Interviewer: What surface does the binder cover on this target, an aspartate/glutamate/uridylate kinase domain-containing protein from a Gammaproteobacteria bacterium?

The target sequence is MVVIKVGGSLQSTDYIKKWINAIKLNRDTSFLIIFGGGSYANSIRLEQKIKKYDDLKAHKLAIKGMAYFTQDILDEYNDFTVINSVRNLQKNYKSRKLLIWMPSHEEVCNFNLPNNWDVTSDSIALAISKSINSPLLVIKSVRFNCKKYLNNFFLKDNILDKYFSKNYKYSPQKISLVSRDKHYKLREICKDFFD

The starting design, an 80-residue minibinder, is MSEFGDELREDRRRFKNKMIKFLLERLKRKGKLSDDERRDFLRRAFKFSGSLSDDHLELLMELLRANGGEYGGDRGRRRH

Folding the sequences together gives this model.
């Protein structure tokens, strides 16, 4: 199984469709897909700065934002099995190939992550991929020169959230970044995770 | 479940409407907003209006006509 984190910056782009098509065509691999908060999370950041509410409230709202964006995808694509917990994933969804995680604050709490903006969908995906011991692929809109795996690769602070940047080196699973326009590399990336 | 999905869809609709109103109210406030900040507010409002009603379109058009004035508010750092 490969965990795929689809960045919220892909919202309303053709790249969402292109990546979903590439995922569906890769029949040899099971996928668990995690979406970012998109415009929902961006709007919450702005609202917080104006209304001055605390980071715990913002964190809870941002997780709701991730759920709303996930529902936007489910409204358009019906090929996925929706899960709300990654616990016992292999026992409960062993034969399922295409899974989407529906975020909730309750489930995120189980990972004991900071309740602030150091943690976004990137760090939640890191925690999920670690918990199920599966490779993680992070799809980003920025262009970068990433060879194969992040575990030996320098990251700039503004590509991923702060918690991810501090913790990815200590994660046991393989981690790769890919630019949003490189959906055609998915089969190669998956092969490299398991060779 | 389908019932959980229906509840989430309704909650999302309420969130979108609330956030569109918040963004449009912020755009109407007096103060100096950069063109990039105004463009960002309009993009966010437009994304949330996905299936534009005539009422939402008229509200956006009214805000565009009113943008000839200055907007009040914070003079903090530029944001995304």
């Amino acid at each position: 199984m490969v965990v795929i984190k689809v960045g919220g910056s892909l919202q309303s782009t053709d790249y969402i469709k292109k990546w979903i098509n590439a995922i569906k065509l890769n029949r040899d691999t099971s996928f668990l897909i995690i979406f970012g908060g998109g415009s929902y999370a961006n709007s919450i950041r702005l609202e917080q700065k104006i209304k001055k509410y605390d980071d715990l409230k913002a964190h809870k709202l941002a997780i709701k934002g991730m759920a709303y964006f996930t529902q936007d995808i489910l409204d358009e694509y019906n090929d996925f099995t929706v899960i709300n917990s990654v616990r016992n994933l292999q026992k409960n969804y062993k034969s399922r190939k295409l899974l989407i995680w529906m975020p909730s604050h309750e489930e995120v709490c189980n990972f004991n992550l900071p309740n602030n903006w150091d943690v976004t969908s990137d760090s939640i995906a890191l925690a999920i991929s670690k918990s199920i011991n599966s490779p993680l692929l992070v799809i980003k809109s920025v262009r970068f020169n990433c060879k194969k795996y992040l575990n030996n690769f320098f990251l700039k602070d503004n590509i991923l959230d702060k918690y991810f940047s501090k913790n990815y080196k200590y994660s046991p699973q393989k981690i790769s970044l890919v630019s949003r326009d490189k959906h055609y590399k998915l089969r190669e990336i998956c092969k490299d995770f398991f060779d | 479940m389908s019932e959980f999905g229906d509840e989430l869809r309704e909650d999302r609709r309420r969130f979108k409407n609330k956030m569109i109103k918040f963004l449009l109210e912020r755009l109407k406030r007096k103060g100096k907003l950069s063109d990039d900040e105004r463009r960002d507010f309009l993009r966010r409002a437009f994304k949330f209006s996905g299936s534009l009603s005539d009422d939402h379109l008229e509200l956006l058009m009214e805000l565009l006509r009113a943008n000839g004035g200055e907007y009040g508010g914070d003079r903090g750092r530029r944001r995304h």

Designer: It covers a mostly helical face, made of one stretch around the target's Y40 and L46 and another around Y68 and D75. The binder's first helix lies across both, and its second touches the former. All structures and changes in binding here come from computation, not measurement. Each variant is built on the best design so far, the incumbent, and compared with it.

Interviewer: What does R44I do, in the binder's second helix?

Designer: R44 hydrogen-bonds to the backbone of the target's N42. With isoleucine, predicted affinity is higher, and this variant becomes the incumbent. I44 rests against the target's N42, S43 and L46, and the binder's D40 also reaches L46. A compact nonpolar side chain may suit this spot better than a long, charged one.

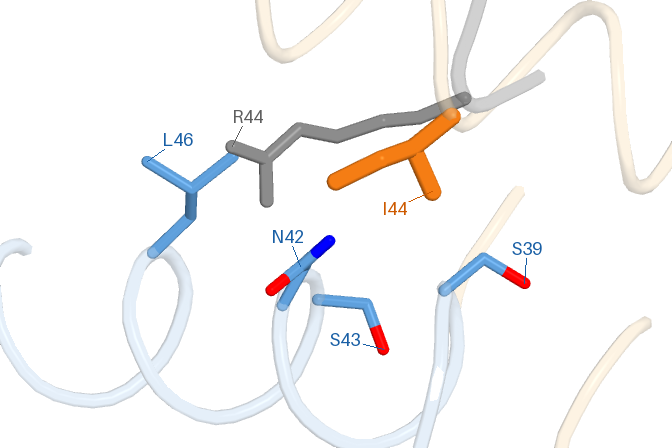
R44I beside the target's S39, N42, S43 and L46, with the old side chain gray, the new one orange and target residues blue. Throughout, dashed lines are the polar contacts of just the one model drawn; the discussion ignores those that don't recur across predictions.

Interviewer: In the first helix, the binder's L8 touches the target's Y68, Q71 and M102. What about L8V?

Designer: Predicted affinity is about the same, so leucine stays. Valine reaches only Q71. The binder's R12 picks up Q71 too, while its D11 loses a salt bridge to the target's K64. Leucine's extra reach seems to contribute little.

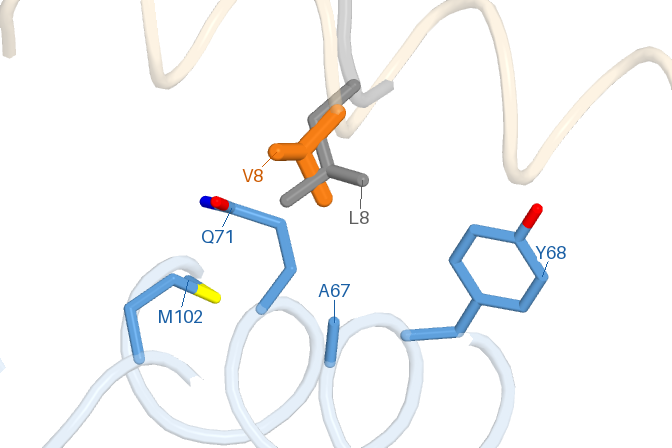
L8V with the target's A67, Y68, Q71 and M102.

Interviewer: What happens with F22E and L33I together?

Designer: The binder's F22 lies against the target's E47, I50 and K51, while L33, in a loop, only grazes I50. The pair is predicted to weaken binding greatly and is dropped. E22 forms a salt bridge with K51 but sits near the negative E47, I33 makes no lasting contact, and the binder moves. Losing the ring's packing and adding repulsion is a plausible cause, though the substitutions aren't separated.

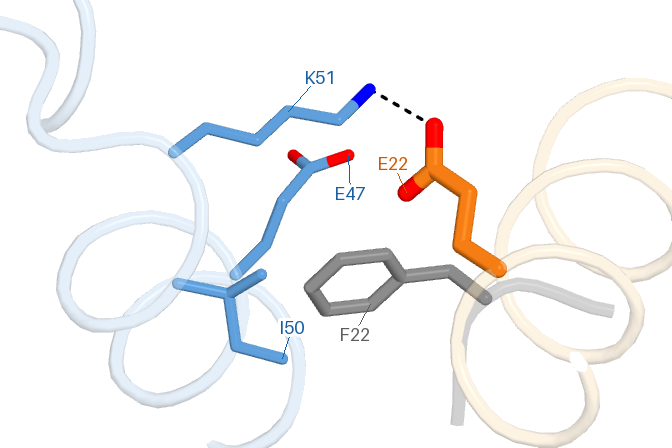
F22E with the target's E47, I50 and K51.

Interviewer: The binder's K16 touches and hydrogen-bonds to the target's Y40. How does K16R fare?

Designer: It leaves predicted affinity essentially unchanged, and lysine is kept. Arginine preserves both interactions and adds a salt bridge to the target's D72, while the binder's D40 loses touch with L46. An extra charge pair need not pay, perhaps because both partners give up water to form it.

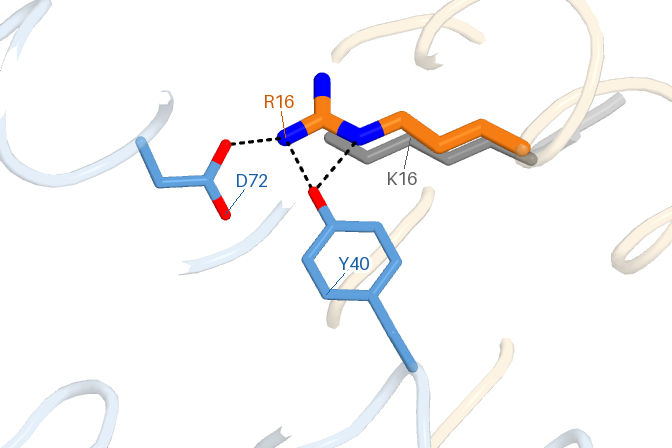
K16R with the target's Y40 and D72.

Interviewer: Suppose L8M is combined with M19Y?

Designer: The binder's L8 contacts Y68, Q71 and M102 on the target, and its M19 contacts S43 and E47. Predicted affinity is much lower, so the incumbent stands. M8 keeps Y68 and Q71, but Y19 lies against S39, N42 and S43. The binder repositions, losing its salt bridges from R9 to D75 and from D11 to K64. The rigid ring may not fit where methionine does, but this pair alone can't assign blame.

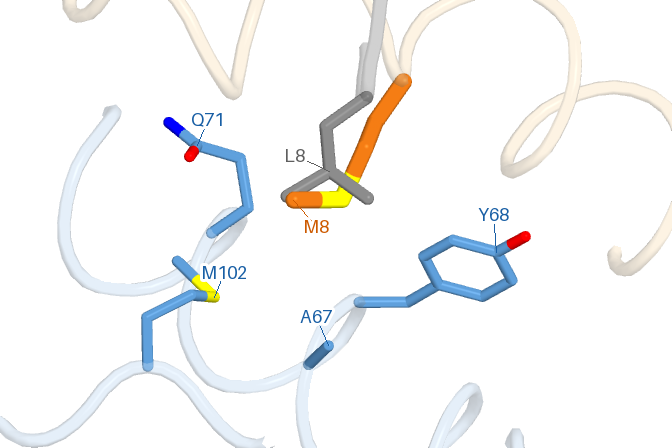
L8M with the target's A67, Y68, Q71 and M102.

Interviewer: And L8M by itself, replacing that same leucine against the target's Y68, Q71 and M102?

Designer: There is no real change in predicted affinity, and it isn't adopted. Methionine touches A67, Y68 and Q71, so this position seems to accept several nonpolar shapes. That points to M19Y, alone or in combination, as the source of the previous loss.

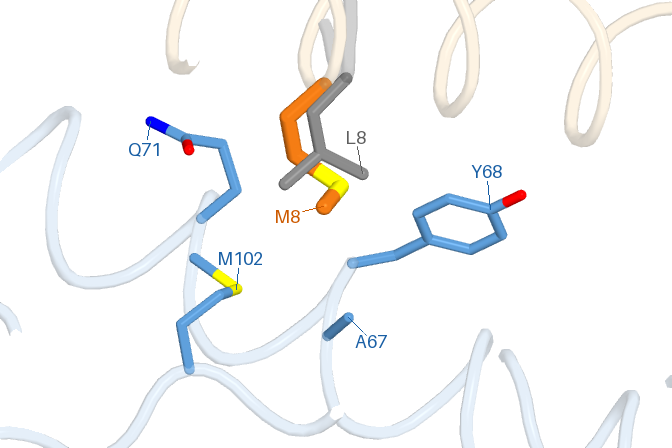
L8M, as a single substitution, with the target's A67, Y68, Q71 and M102.

Interviewer: What comes of D11T with D40W?

Designer: The binder's D11 forms a salt bridge with the target's K64 and both touches and hydrogen-bonds to Y68. Its D40 touches L46. The combination is predicted to weaken binding and is set aside. T11 still touches Y68 but loses both polar links. W40 contacts N42 and L46, while the binder's I44 loses L46. Either the missing polar links or crowding by tryptophan could be responsible.

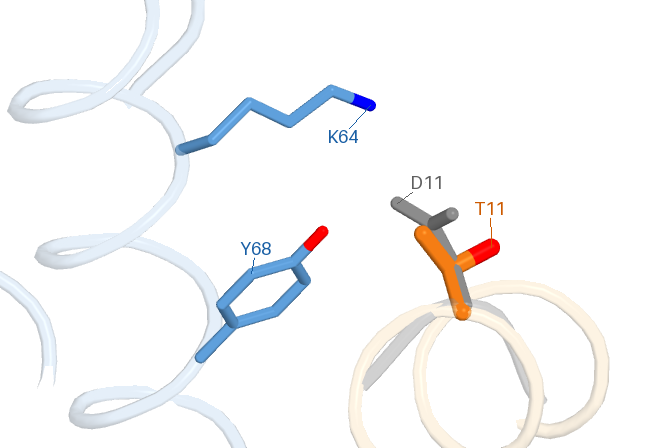
D11T with the target's K64 and Y68.

Interviewer: Back at the binder's K16, with its hydrogen bond to the target's Y40, what does K16Y do?

Designer: Predicted affinity is lower, so lysine stays. Tyrosine finds no stable partner, the binder settles differently, and its F41 comes away from the target's L46 and I50. Since arginine is tolerated, the position probably favors a flexible, positive side chain that can reach Y40.

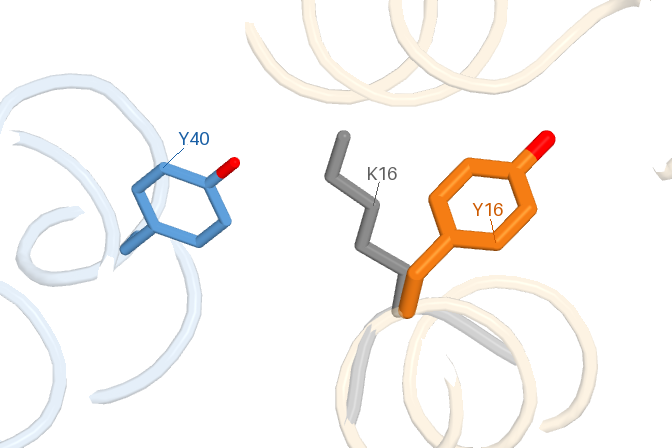
K16Y with the target's Y40.

Interviewer: The binder's R9 touches the target's Q71 and forms a salt bridge with D75. What about R9L?

Designer: Predicted affinity holds roughly level, and the incumbent remains. Leucine keeps Q71 but cannot pair with D75. Elsewhere, the binder's D11 loses K64 and its E37 gains a salt bridge to the target's K49. R9's bridge looks dispensable, possibly because the binder's R12 also pairs with D75.

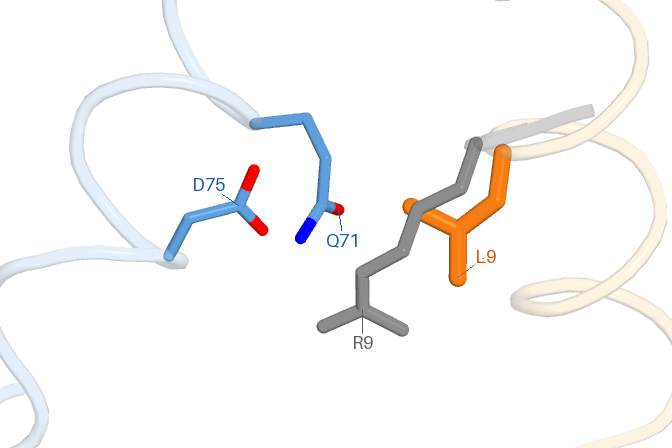
R9L with the target's Q71 and D75.

Interviewer: How do I44T and F48N fare together?

Designer: The binder's I44 contacts the target's N42, S43 and L46, and its F48 contacts S39, Y40 and S43. Predicted affinity is about the same, and neither is kept. Both new residues lose hold of the target, but the binder adopts another position, where its D54 hydrogen-bonds to the target's Q11 and Y40. Those bonds may compensate, so this doesn't show that the original packing is worthless.

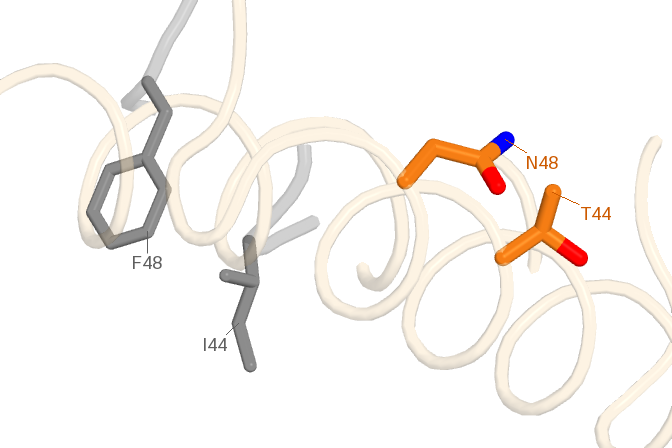
I44T and F48N, with the old binder laid onto the new pose and no target residue near enough to draw.

Interviewer: And R12K with F48M?

Designer: The binder's R12 lies against the target's Y40 and Y68 and forms salt bridges with D72 and D75, while F48 covers S39, Y40 and S43. The pair makes no appreciable difference to predicted affinity and isn't carried forward. K12 and M48 reproduce all those contacts, probably because one retains a long, positive side chain and the other retains nonpolar bulk.

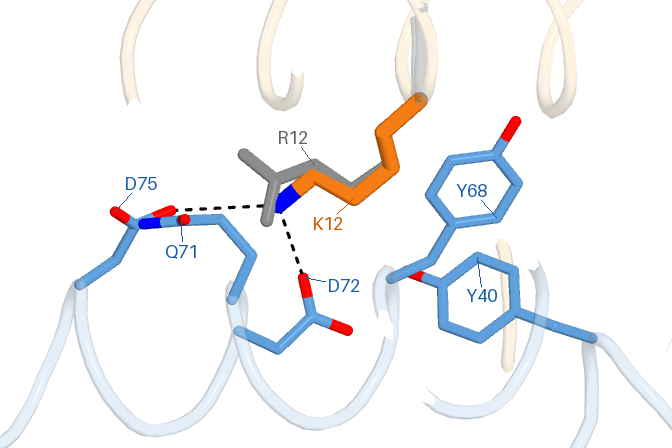
R12K with the target's Y40, Y68, Q71, D72 and D75.

Interviewer: What about R26Y with H80F?

Designer: The binder's R26 touches the target's I50, and H80, its last residue, has no regular partner on the target. Together they are predicted to strengthen binding, and this variant becomes the incumbent. Y26 also rests on I50, while F80 stays off the interface. An aromatic ring may cover that nonpolar side chain better than arginine does, but neither substitution appears alone, so the credit belongs to the pair.

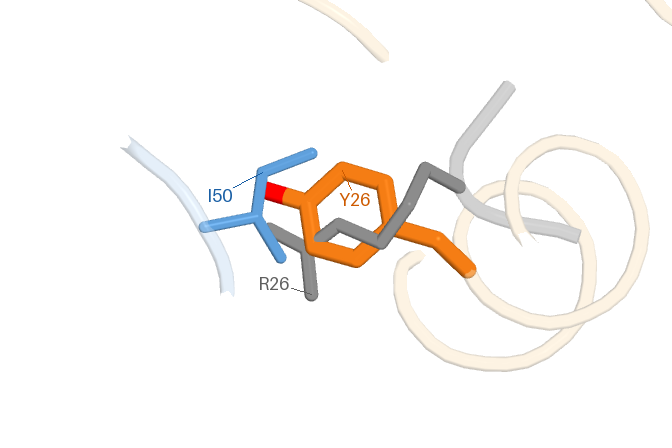
R26Y with the target's I50.

Interviewer: What does F15I do alongside D40S?

Designer: The binder's F15 sits against the target's Y40, I44 and Y68, and its D40 only brushes L46. Predicted affinity is lower, so both are discarded. I15 reaches only Y68, while S40 touches L46. Isoleucine is probably too small to span that nonpolar cluster, though D40S may contribute.

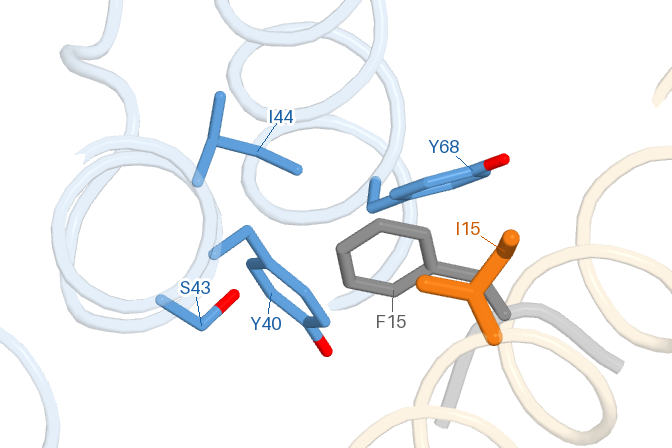
F15I with the target's Y40, S43, I44 and Y68.

Interviewer: And S2I with F46H?

Designer: Neither the binder's S2, in a loop, nor its F46, in the second helix, has a consistent target contact. Predicted affinity hardly moves, and the incumbent stays. The replacements don't engage the target either, which likely explains the indifference.

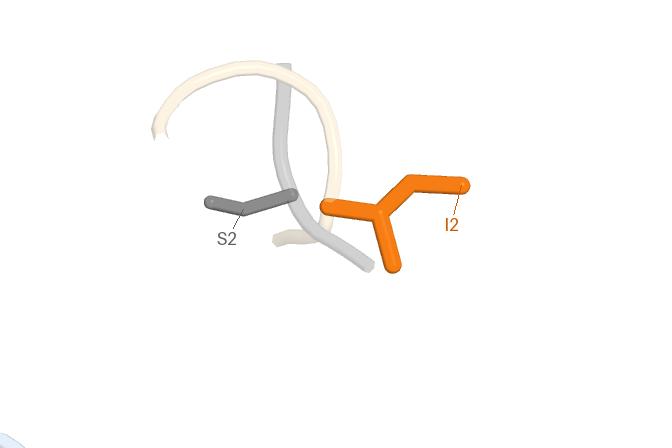
S2I, with no target residue near enough to draw.

Interviewer: R9E reverses the charge of the binder residue that touches the target's Q71 and pairs with D75. What follows?

Designer: Predicted affinity is much the same, so arginine remains. Glutamate makes no lasting contact, while the binder's R12 picks up Q71. Taken with R9L, this suggests that position 9 adds little.

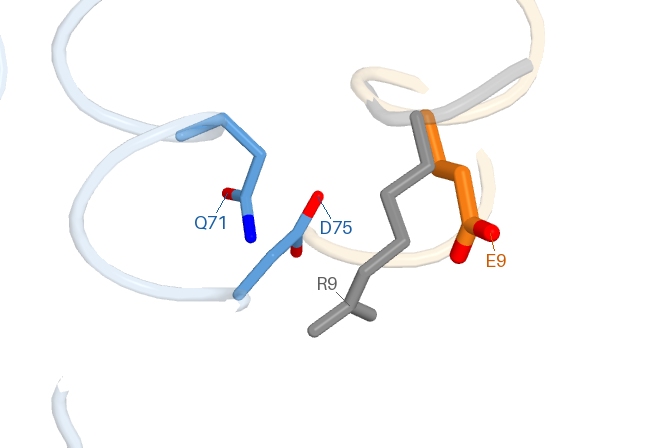
R9E with the target's Q71 and D75.

Interviewer: How about F41L with L59E?

Designer: The binder's F41 rests on the target's L46, while L59, in the third helix, is off the interface. This pair is predicted to weaken binding and is not kept. L41 still touches L46 and E59 has no target partner, so the contacts don't explain the loss. Leucine may cover L46 less well, or glutamate may disturb the binder's own fold.

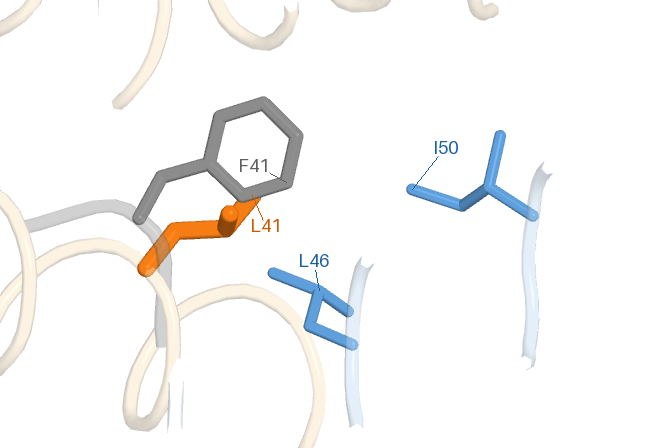
F41L with the target's L46 and I50.

Interviewer: The binder's K47 touches the target's S39 and hydrogen-bonds to the backbone of Q11, in a loop. What does K47L do?

Designer: Predicted affinity is lower, and lysine stays. Leucine touches both Q11 and S39, but its side chain cannot donate a hydrogen bond. Nonpolar contact seems a poor replacement for that link to the backbone.

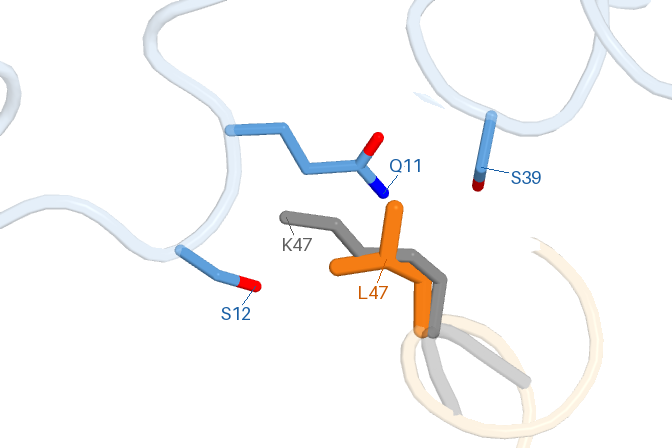
K47L with the target's Q11, S12 and S39.

Interviewer: What about F22D with K47I?

Designer: The binder's F22 lies against the target's E47, I50 and K51, and its K47 has those links to Q11 and S39. The variant is predicted to weaken binding sharply, leaving the incumbent in place. D22 pairs with K51 but sits near the negative E47 and loses I50. I47 keeps only S39, and the binder is displaced. Both substitutions echo earlier losses, so both may contribute.

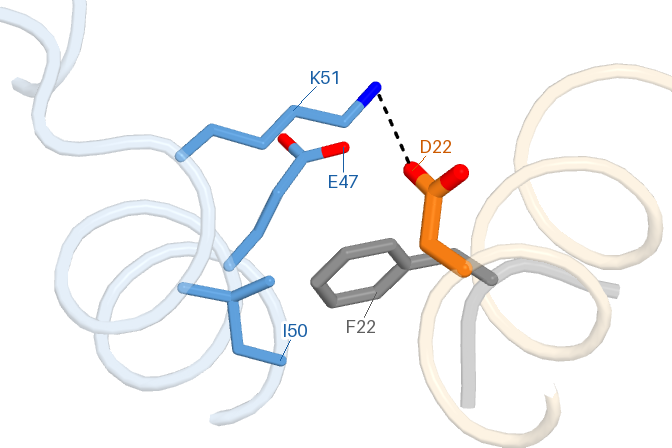
F22D with the target's E47, I50 and K51.

Interviewer: Which design comes out best overall?

Designer: The one carrying R44I, R26Y and H80F. Its predicted affinity is much higher than the starting design's, and its interface is modelled with confidence.

Its sequence is MSEFGDELREDRRRFKNKMIKFLLEYLKRKGKLSDDERRDFLRIAFKFSGSLSDDHLELLMELLRANGGEYGGDRGRRRF

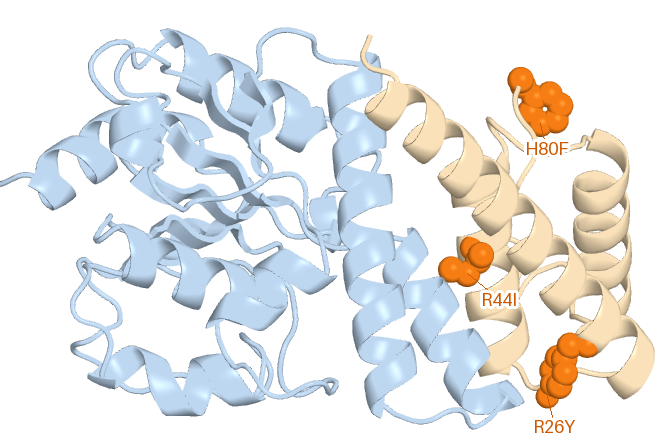
The whole final complex, with the target pale blue, the binder pale orange and the side chains that differ from the start as orange spheres.

Interviewer: So what does this target want from a binder?

Designer: The predictions favor large nonpolar side chains along the first helix: F15 against the target's Y40, I44 and Y68, a flexible M19 against S43 and E47, F22 across E47, I50 and K51, and probably Y26 on I50. In the second helix, they favor isoleucine over arginine at 44 and keep F41 on the target's L46, while position 48 takes phenylalanine or methionine. Much of this rests on paired substitutions, so individual roles are inferred.

Among the polar positions, the predictions favor lysine or arginine at the binder's 16, beside the target's Y40, and lysine at 47 for the backbone of Q11. Either positive residue at 12 serves the target's D72 and D75, and D11 is probably worth keeping for K64 and Y68. The binder's positions 8 and 9 are forgiving. The predictions argue against an acid at 22, tyrosine at 16 or 19 and a nonpolar residue at 47, and, more tentatively, against shrinking the rings at 15 and 41.